Fitting a minibinder to NuoE

A phenylalanine near the end of a helix is the landmark of this site on NuoE, a subunit of bacterial NADH-quinone oxidoreductase. Around it lie tyrosines, serines, a glycine and a neighbouring loop.

The target: MPNAARIAEARLAAQQGVDLRELQPVLDDYCEHGTGLIAMLQNTQDVYGYLPRAALQEISLQTGVSLSQIYGVSSFYNQFRLSPVGEYIIDVCHGTACHVAGAVQITEALEEELGIADGKTTSDMKFTLSSVACMGACSQAPVMRIGDQTYGGLTPDSTRKIIRDLMAEVGGTKG

The starting binder, 65 residues long: SPYYYPLIRQIAKKIVERLPDFDDEELFEMVFEAFAHEADKIGIDFDEEEVKEFIREEIKKLRNQ

Predicted structure:
Amino acid sequence: MPNAARIAEARLAAQQGVDLRELQPVLDDYCEHGTGLIAMLQNTQDVYGYLPRAALQEISLQTGVSLSQIYGVSSFYNQFRLSPVGEYIIDVCHGTACHVAGAVQITEALEEELGIADGKTTSDMKFTLSSVACMGACSQAPVMRIGDQTYGGLTPDSTRKIIRDLMAEVGGTKG
Amino acid sequence: SPYYYPLIRQIAKKIVERLPDFDDEELFEMVFEAFAHEADKIGIDFDEEEVKEFIREEIKKLRNQ
């Protein structure tokens, strides 16, 4: 019979809609190269957009790192998202150069257009708004990234236009 | 009081806020592990029993709010 922990994990993964096979390259890299816990959690988040509880349980089972340590570390550091994220993650750069150039006003324009606060996800699960430290594009400040696309030289008005056009294209709703 | 107690309060507050569906003993273990990880990283020496007692007190305070 399967291990009881494995059965409970499979149920949780199904409930969360998480394919744990996608985690295996992250676990293989950890085992092969001796990457630290933080790096493994970052790589896990890159796979799913957040840290699903089923993925954290699989990490514990394969690595022997305790669930208490995994949850403690993943919940303490702000960079880790413990809740599902929207289909489009909007990252606004709030590094020093971007702050001087007006990143706060860019985030405010996005909050207005999306109907959510910074750090939250729209109820239709289309958009997550996020503030990040330097993105490496500070010469283009203010900067945001949506998926693989980077937008620089932003104003509140150009930002509103970009997000309105995206919402119309993908059927997003405010709130 | 030890100089690192504000760090423990910060960790406890963040963990309790982000993981409200866990019981106090689970939260205690998570807070201790997160603090121990940070302490090792930045070179804090601490009395394990003293810190554990303080963490339990902090979780009680946070759950009573």

Every structure and every verdict on binding here is a computer's prediction, with nothing measured. The binder meets the target with its first two helices and the loop between them. Each round mutates the working design, the best so far, and is compared with it. Mutations always refer to the binder.

Q: Should Q10L, E29D, M30E and E38F together be considered a gain-of-binding variant?

A: No, predicted binding falls sharply. Gln10 in helix 1 had touched the target's Phe76. In helix 2, Glu29 and Glu38 had hydrogen-bonded to target Ser68 and Tyr77, while Met30 lay against Ser68 and Tyr71. The variant cannot be placed reliably. Putting a charge against Tyr71 may be costly, but no mutation is isolated.

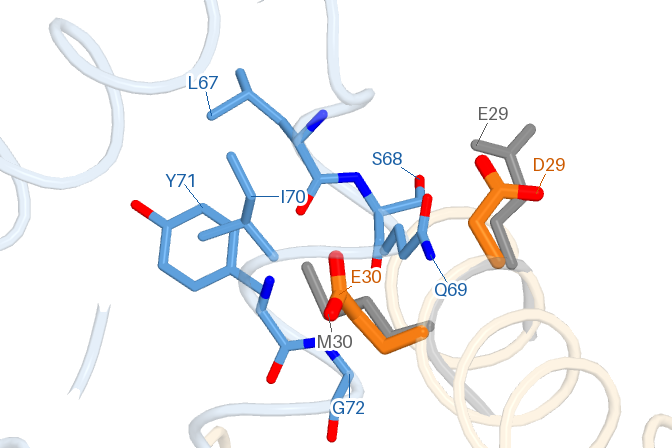
M30E and E29D overlaid on the earlier pose near target Ser68 and Tyr71, with old side chains gray, new ones orange and target residues blue. Throughout, dashed lines are the polar contacts of just the one model drawn; only those that persist from model to model count as bonds in the text.

Q: With L19Y and E33S, does the binder still hold onto the target as well as before?

A: No, it is predicted to hold on far less well. Leu19, in the loop, had nestled against the target's Tyr71 and Ser75, and Glu33, in helix 2, against Ser68 and Gln69. The new arrangement is uncertain. Tyrosine could crowd the first spot, or serine fall short of the second.

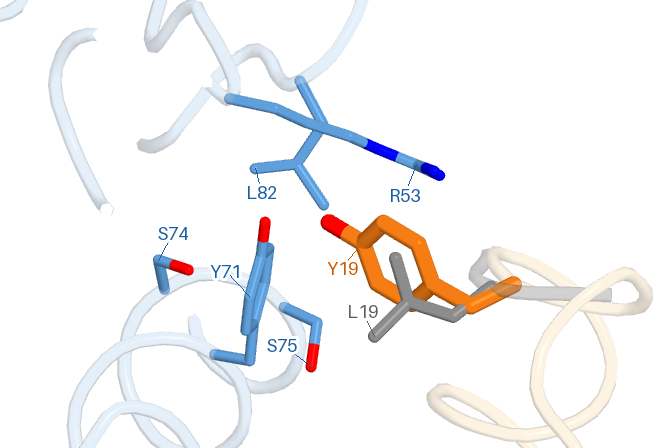
L19Y overlaid on the earlier pose, beside target Tyr71 and Ser75.

Q: Could you say whether I11T with M30I is a favourable change?

A: Yes, the prediction is favourable, and both enter the working design. Thr11 in helix 1 still touches the target's Phe76, and Ile30 still meets Ser68 and Tyr71. Their neighbours shift: binder Lys14 trades a hydrogen bond to target Asn78 for one to the Phe76 backbone, Ile15 moves from Gly72 to Ser75, and Gln10 leaves Phe76. The helices may settle better with these compact side chains, though neither earns individual credit.

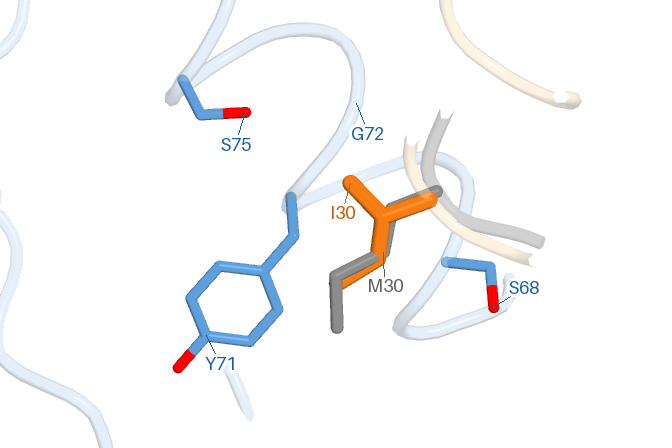
M30I beside target Ser68 and Tyr71.

Q: Can I order R18K without worrying about losing binding?

A: No, a large drop is expected. Arg18, at the end of helix 1, hydrogen-bonds to the target's backbone at Ser74, Ser75, Tyr77 and Phe80. Lysine keeps only the bond to Ser75, though it also touches Leu82. Binder Leu19 loses Ser75, and Glu38 its bond to Tyr77. Since the charge is unchanged, the likely loss is arginine's broad guanidinium group, which can reach several backbone oxygens at once.

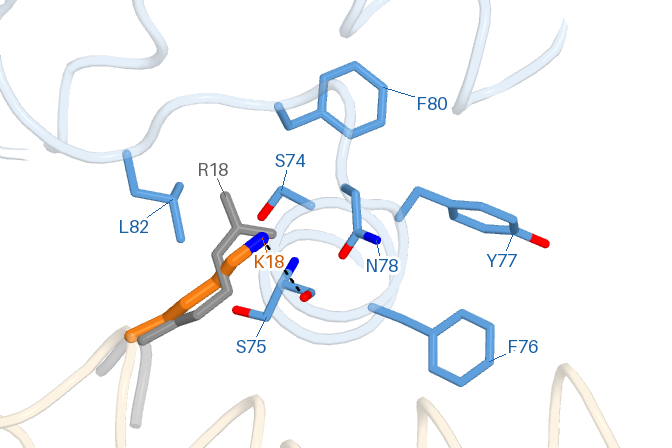
R18K among target Ser74, Ser75, Tyr77 and Phe80.

Q: Does E38L compromise binding relative to the working design?

A: No, it is a predicted improvement, and it carries forward. Glu38 had leaned on the target's Phe76 and hydrogen-bonded to Tyr77. Leucine keeps the Phe76 contact, while binder His37 picks up a bond to Tyr77. A nonpolar side chain probably suits this aromatic patch better than a carboxylate, which is costly to shield from water.

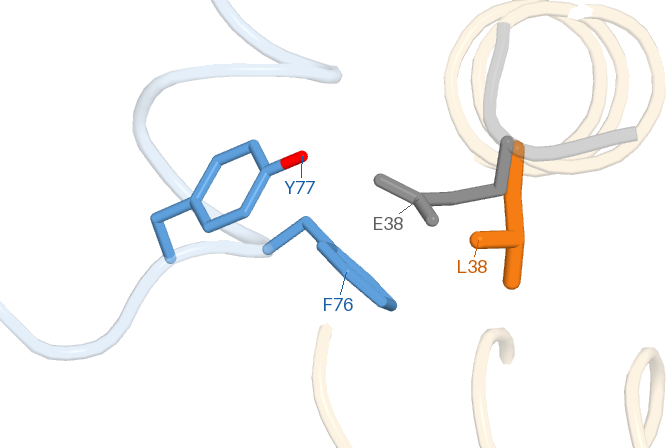
E38L beside target Phe76 and Tyr77.

Q: Does combining K14L, I15V, E33V and L38F improve or worsen binding?

A: It worsens predicted binding considerably. Lys14 in helix 1 had both covered the target's Phe76 and bonded to its backbone; leucine cannot make that bond and only grazes Ser75 and Phe76. Val15 remains marginal at Ser75, while Val33 and Phe38 keep their predecessors' partners. Losing the lysine is a plausible cause, but it is not tested alone.

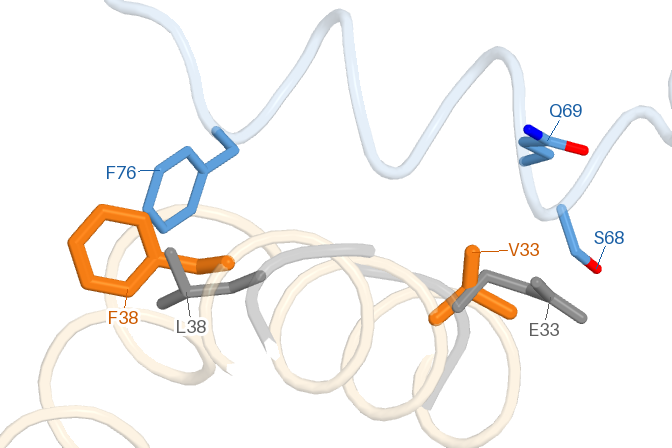
E33V and L38F with target Ser68, Gln69 and Phe76.

Q: Should E33Q be considered a gain-of-binding variant?

A: No, the computed effect is neutral, so Glu33 stays. Glutamine rests against the target's Ser68 and Gln69 just as glutamate does. The two have similar shapes, suggesting that the negative charge matters little here.

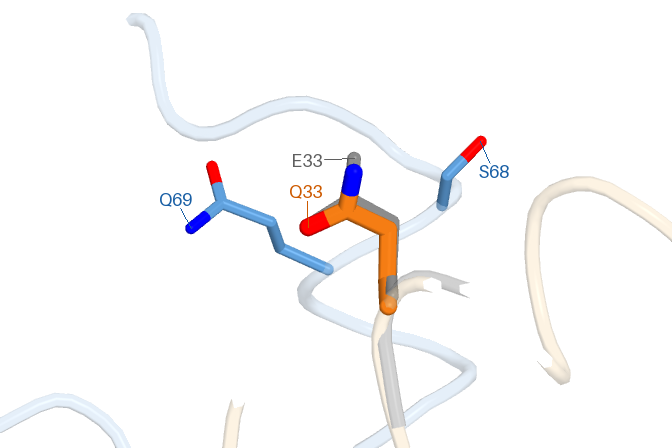
E33Q beside target Ser68 and Gln69.

Q: Does a variant with K14S, R18I, L19N and F22L hold on as well as before?

A: No, its modelled grip is much weaker, and its position is unclear. Serine is too short and isoleucine chemically unable to replace the backbone bonds made by binder Lys14 and Arg18. Leu19 and Phe22, the loop's nonpolar cover for target Tyr71, change too. Any of these losses could contribute.

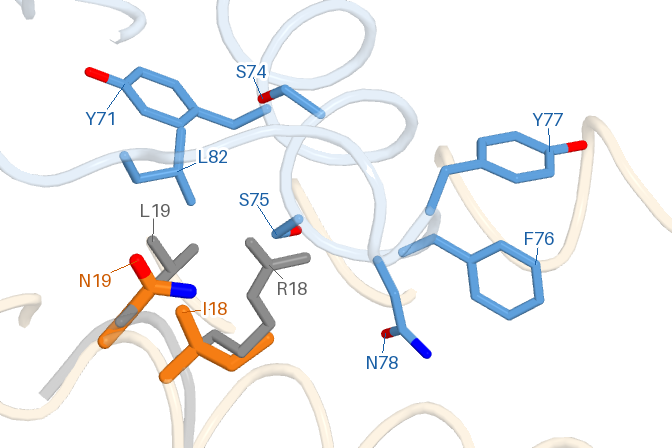
R18I and L19N overlaid on the earlier pose, near target Tyr71, Ser75 and Tyr77.

Q: Is the combination of R18E, L19Q, E29R and A34P favourable for binding?

A: No, it is predicted to be strongly unfavourable, with no dependable docking. Glutamate puts a negative charge where binder Arg18 faced backbone oxygens, Leu19 turns polar, and the glutamate that bonded to target Ser68 reverses charge. Proline may also distort helix 2 where little Ala34 sat against target Gly72.

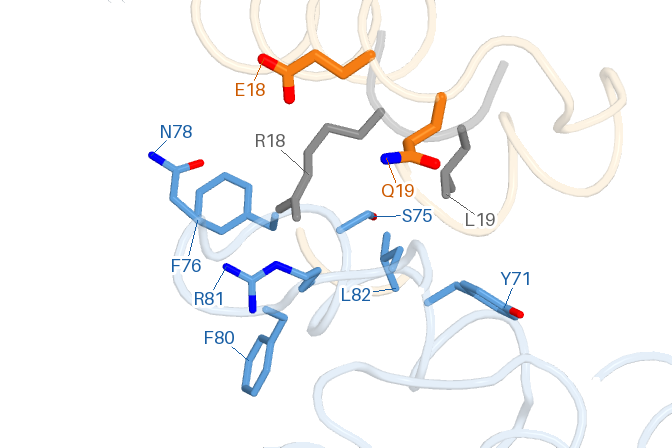
R18E and L19Q overlaid on the earlier pose, near target Tyr71, Ser75 and Phe80.

Q: Can I safely order I15Q, R18N, E29S and I30T together?

A: No, binding is expected to drop steeply, and the modelled placement is doubtful. Binder Ile15 had only brushed the target's Ser75, but the other mutations shorten side chains with firmer contacts. Asparagine probably cannot span Arg18's backbone partners, serine may not reach target Ser68, and threonine offers Tyr71 less nonpolar surface.

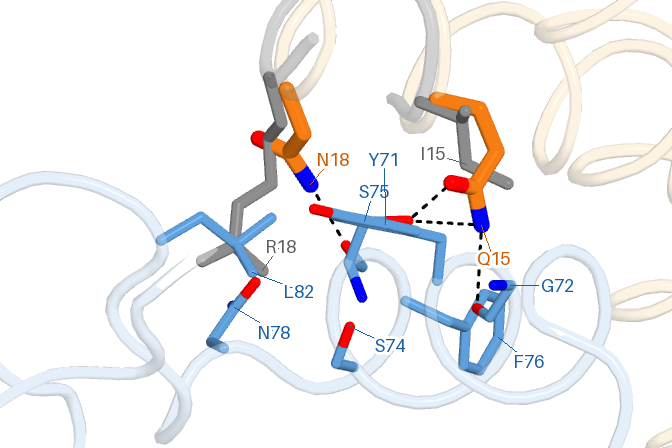
R18N and I15Q near target Gly72, Ser75 and Phe76.

Q: Do T11S, I15Y, R18K and E29Q compromise binding?

A: Yes, severely, according to the prediction, and no trustworthy arrangement emerges. R18K has already been costly alone. In addition, serine removes a methyl group beside the target's Phe76, tyrosine adds bulk near Ser75, and glutamine neutralises Ser68's hydrogen-bond partner. Their separate effects are unknown.

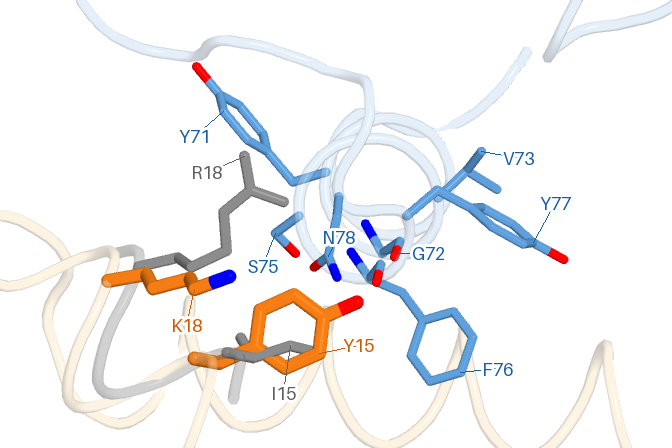
R18K and I15Y overlaid on the earlier pose, near target Gly72, Ser75 and Phe76.

Q: Can you tell me whether R18K with H37F improves or worsens binding?

A: Neither; it looks neutral in the prediction, and the working design stands. Lys18 again bonds only to the target's Ser75 backbone. In helix 2, Phe37 gives up histidine's bond to target Tyr77 but lies against that ring and the target's Leu37, Ile38 and Val73. Binder Asp21 also gains a salt bridge to target Arg53. The added nonpolar contact may offset the lysine, although E38L has also arrived since R18K was tried alone.

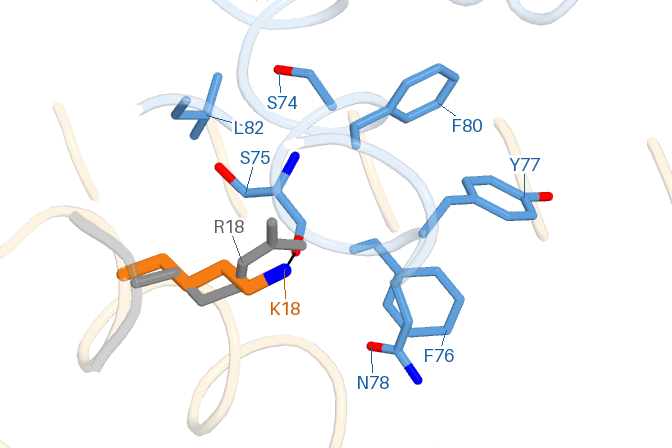
R18K with target Ser75, Tyr77 and Phe80.

Q: Should R18F be considered a gain-of-binding variant?

A: No, it brings a large predicted loss and leaves the docking unresolved. Phenylalanine is large and flat-ended like arginine, but cannot donate hydrogen bonds to the target's backbone at Ser75, Tyr77 and Phe80. Filling the space appears to be insufficient.

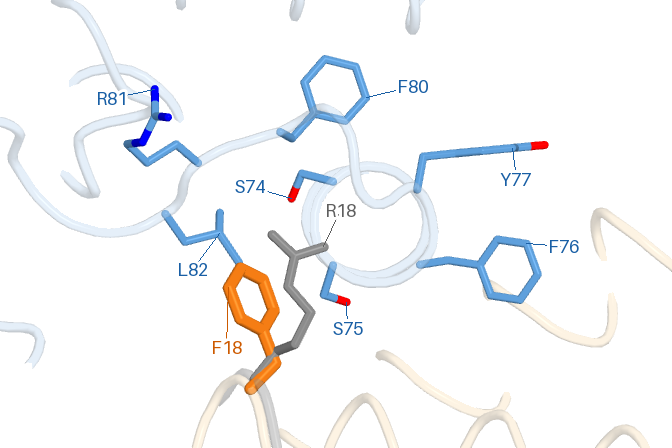
R18F overlaid on the earlier pose, among target Ser75, Tyr77 and Phe80.

Q: With I15L, L19R, I30V and H37D, does the binder hold on as well as before?

A: No, the computed hold is far poorer, with no clear seat on the target. Arginine replaces the leucine against target Tyr71 and Ser75, and aspartate replaces the histidine bonded to Tyr77. Charges may be unwelcome on these largely nonpolar surfaces. The subtler changes, at position 15 near target Ser75 and position 30 against Ser68 and Tyr71, cannot be judged separately.

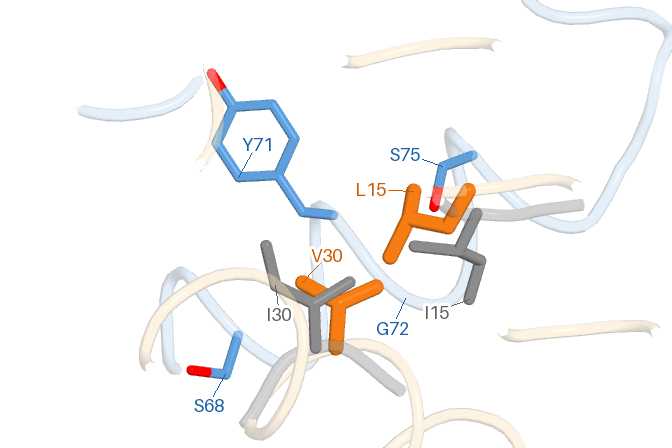
I30V and I15L overlaid on the earlier pose, near target Ser68, Tyr71 and Ser75.

Q: Could you say whether E33Q, H37F, I42Q and E53A together are favourable?

A: Yes, predicted binding improves, and all of them join the working design. Binder Phe37 exchanges the Tyr77 hydrogen bond for contact with the target's Leu37, Ile38 and Val73, this time with Arg18 intact. Gln33 stays against Ser68 and Gln69. Elsewhere, binder Gln10 regains Phe76, Arg18 touches Leu82, and Asp21 pairs with target Arg53.

Phe37 is a tempting explanation, since E33Q was neutral alone and neither binder position 42 in helix 2 nor 53 in helix 3 touches the target steadily. Indirect effects from those positions remain possible.

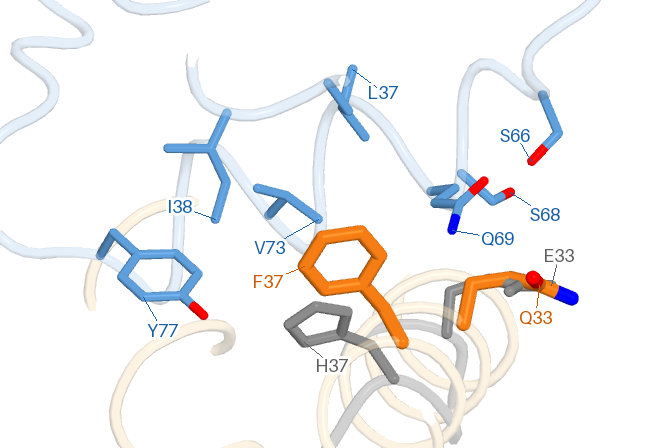
H37F and E33Q with target Leu37, Ile38, Val73, Ser68 and Gln69.

Q: Can I order R18H with L19M without worrying about losing binding?

A: No, expect a major drop in predicted binding, with the binder's position uncertain. Histidine is shorter than arginine and usually uncharged, so it probably cannot reproduce the bonds to the target's backbone. Methionine keeps position 19 nonpolar beside target Tyr71, but its own effect is hidden.

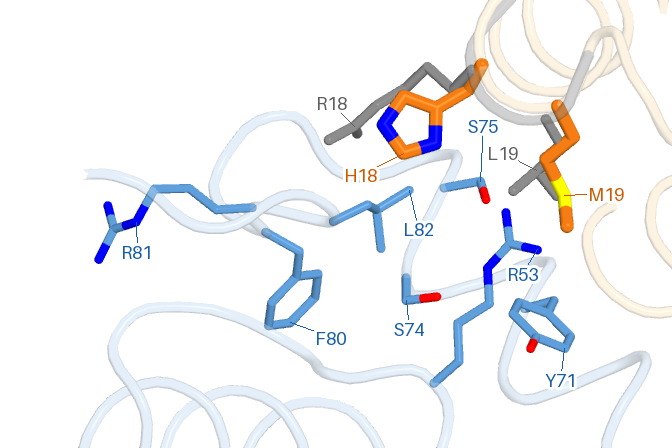
R18H and L19M overlaid on the earlier pose, near target Tyr71, Ser75 and Phe80.

Q: Do Q10L, T11I, D21N and Q33N compromise binding relative to the working design?

A: Yes, the predicted cost is large. Leu10 and Ile11 still touch the target's Phe76, and Asn33 still meets Ser68 and Gln69. In the loop, however, neutral Asn21 loses aspartate's salt bridge to target Arg53. Binder Phe22 also lets go of Arg53, Glu29 of Ser68 and Arg18 of Leu82, although Arg18 adds a bond to the Ser74 backbone. The salt bridge may matter, but earlier working designs managed without it, so these contacts offer only a partial explanation.

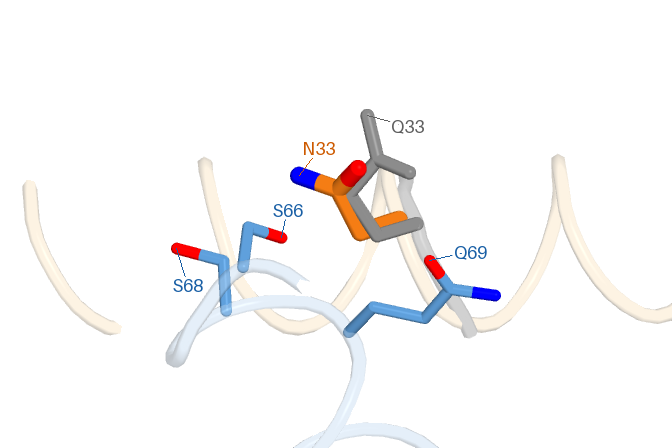
Q33N beside target Ser66, Ser68 and Gln69.

The best design overall comes from round 15 and carries I11T, M30I, E33Q, H37F, E38L, I42Q and E53A. It is predicted to bind far better than the start, with a confidently modelled interface.

Its sequence: SPYYYPLIRQTAKKIVERLPDFDDEELFEIVFQAFAFLADKQGIDFDEEEVKAFIREEIKKLRNQ

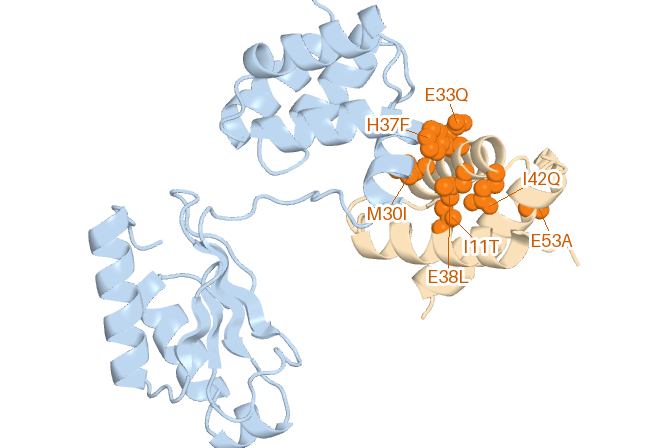
The final complex, with the target pale blue, the binder pale orange and side chains that differ from the start as orange spheres.

What does this target want? The predictions favor arginine at binder position 18, hydrogen-bonding to the target's backbone at Ser75, Tyr77 and Phe80. They also favor nonpolar side chains along helix 2: leucine at 38 against target Phe76 and Tyr77 and, on evidence from combined mutations, phenylalanine at 37 against target Leu37, Ile38 and Val73, and isoleucine at 30 against Tyr71.

Around that core, the favored design surrounds target Phe76 with Gln10, Thr11 and Lys14, covers Tyr71 with Leu19 and Phe22, sets a small Ala34 against Gly72, and offers Asp21 to Arg53. These roles are less certain, since none is tested alone. Binder position 33 accepts glutamate or glutamine.

The predictions argue most clearly against replacing Arg18: even lysine only breaks even, and only alongside Phe37. More tentatively, they discourage new charges at binder positions 19, 30 and 37, proline within helix 2, and removing Lys14's hydrogen bond to the target's backbone.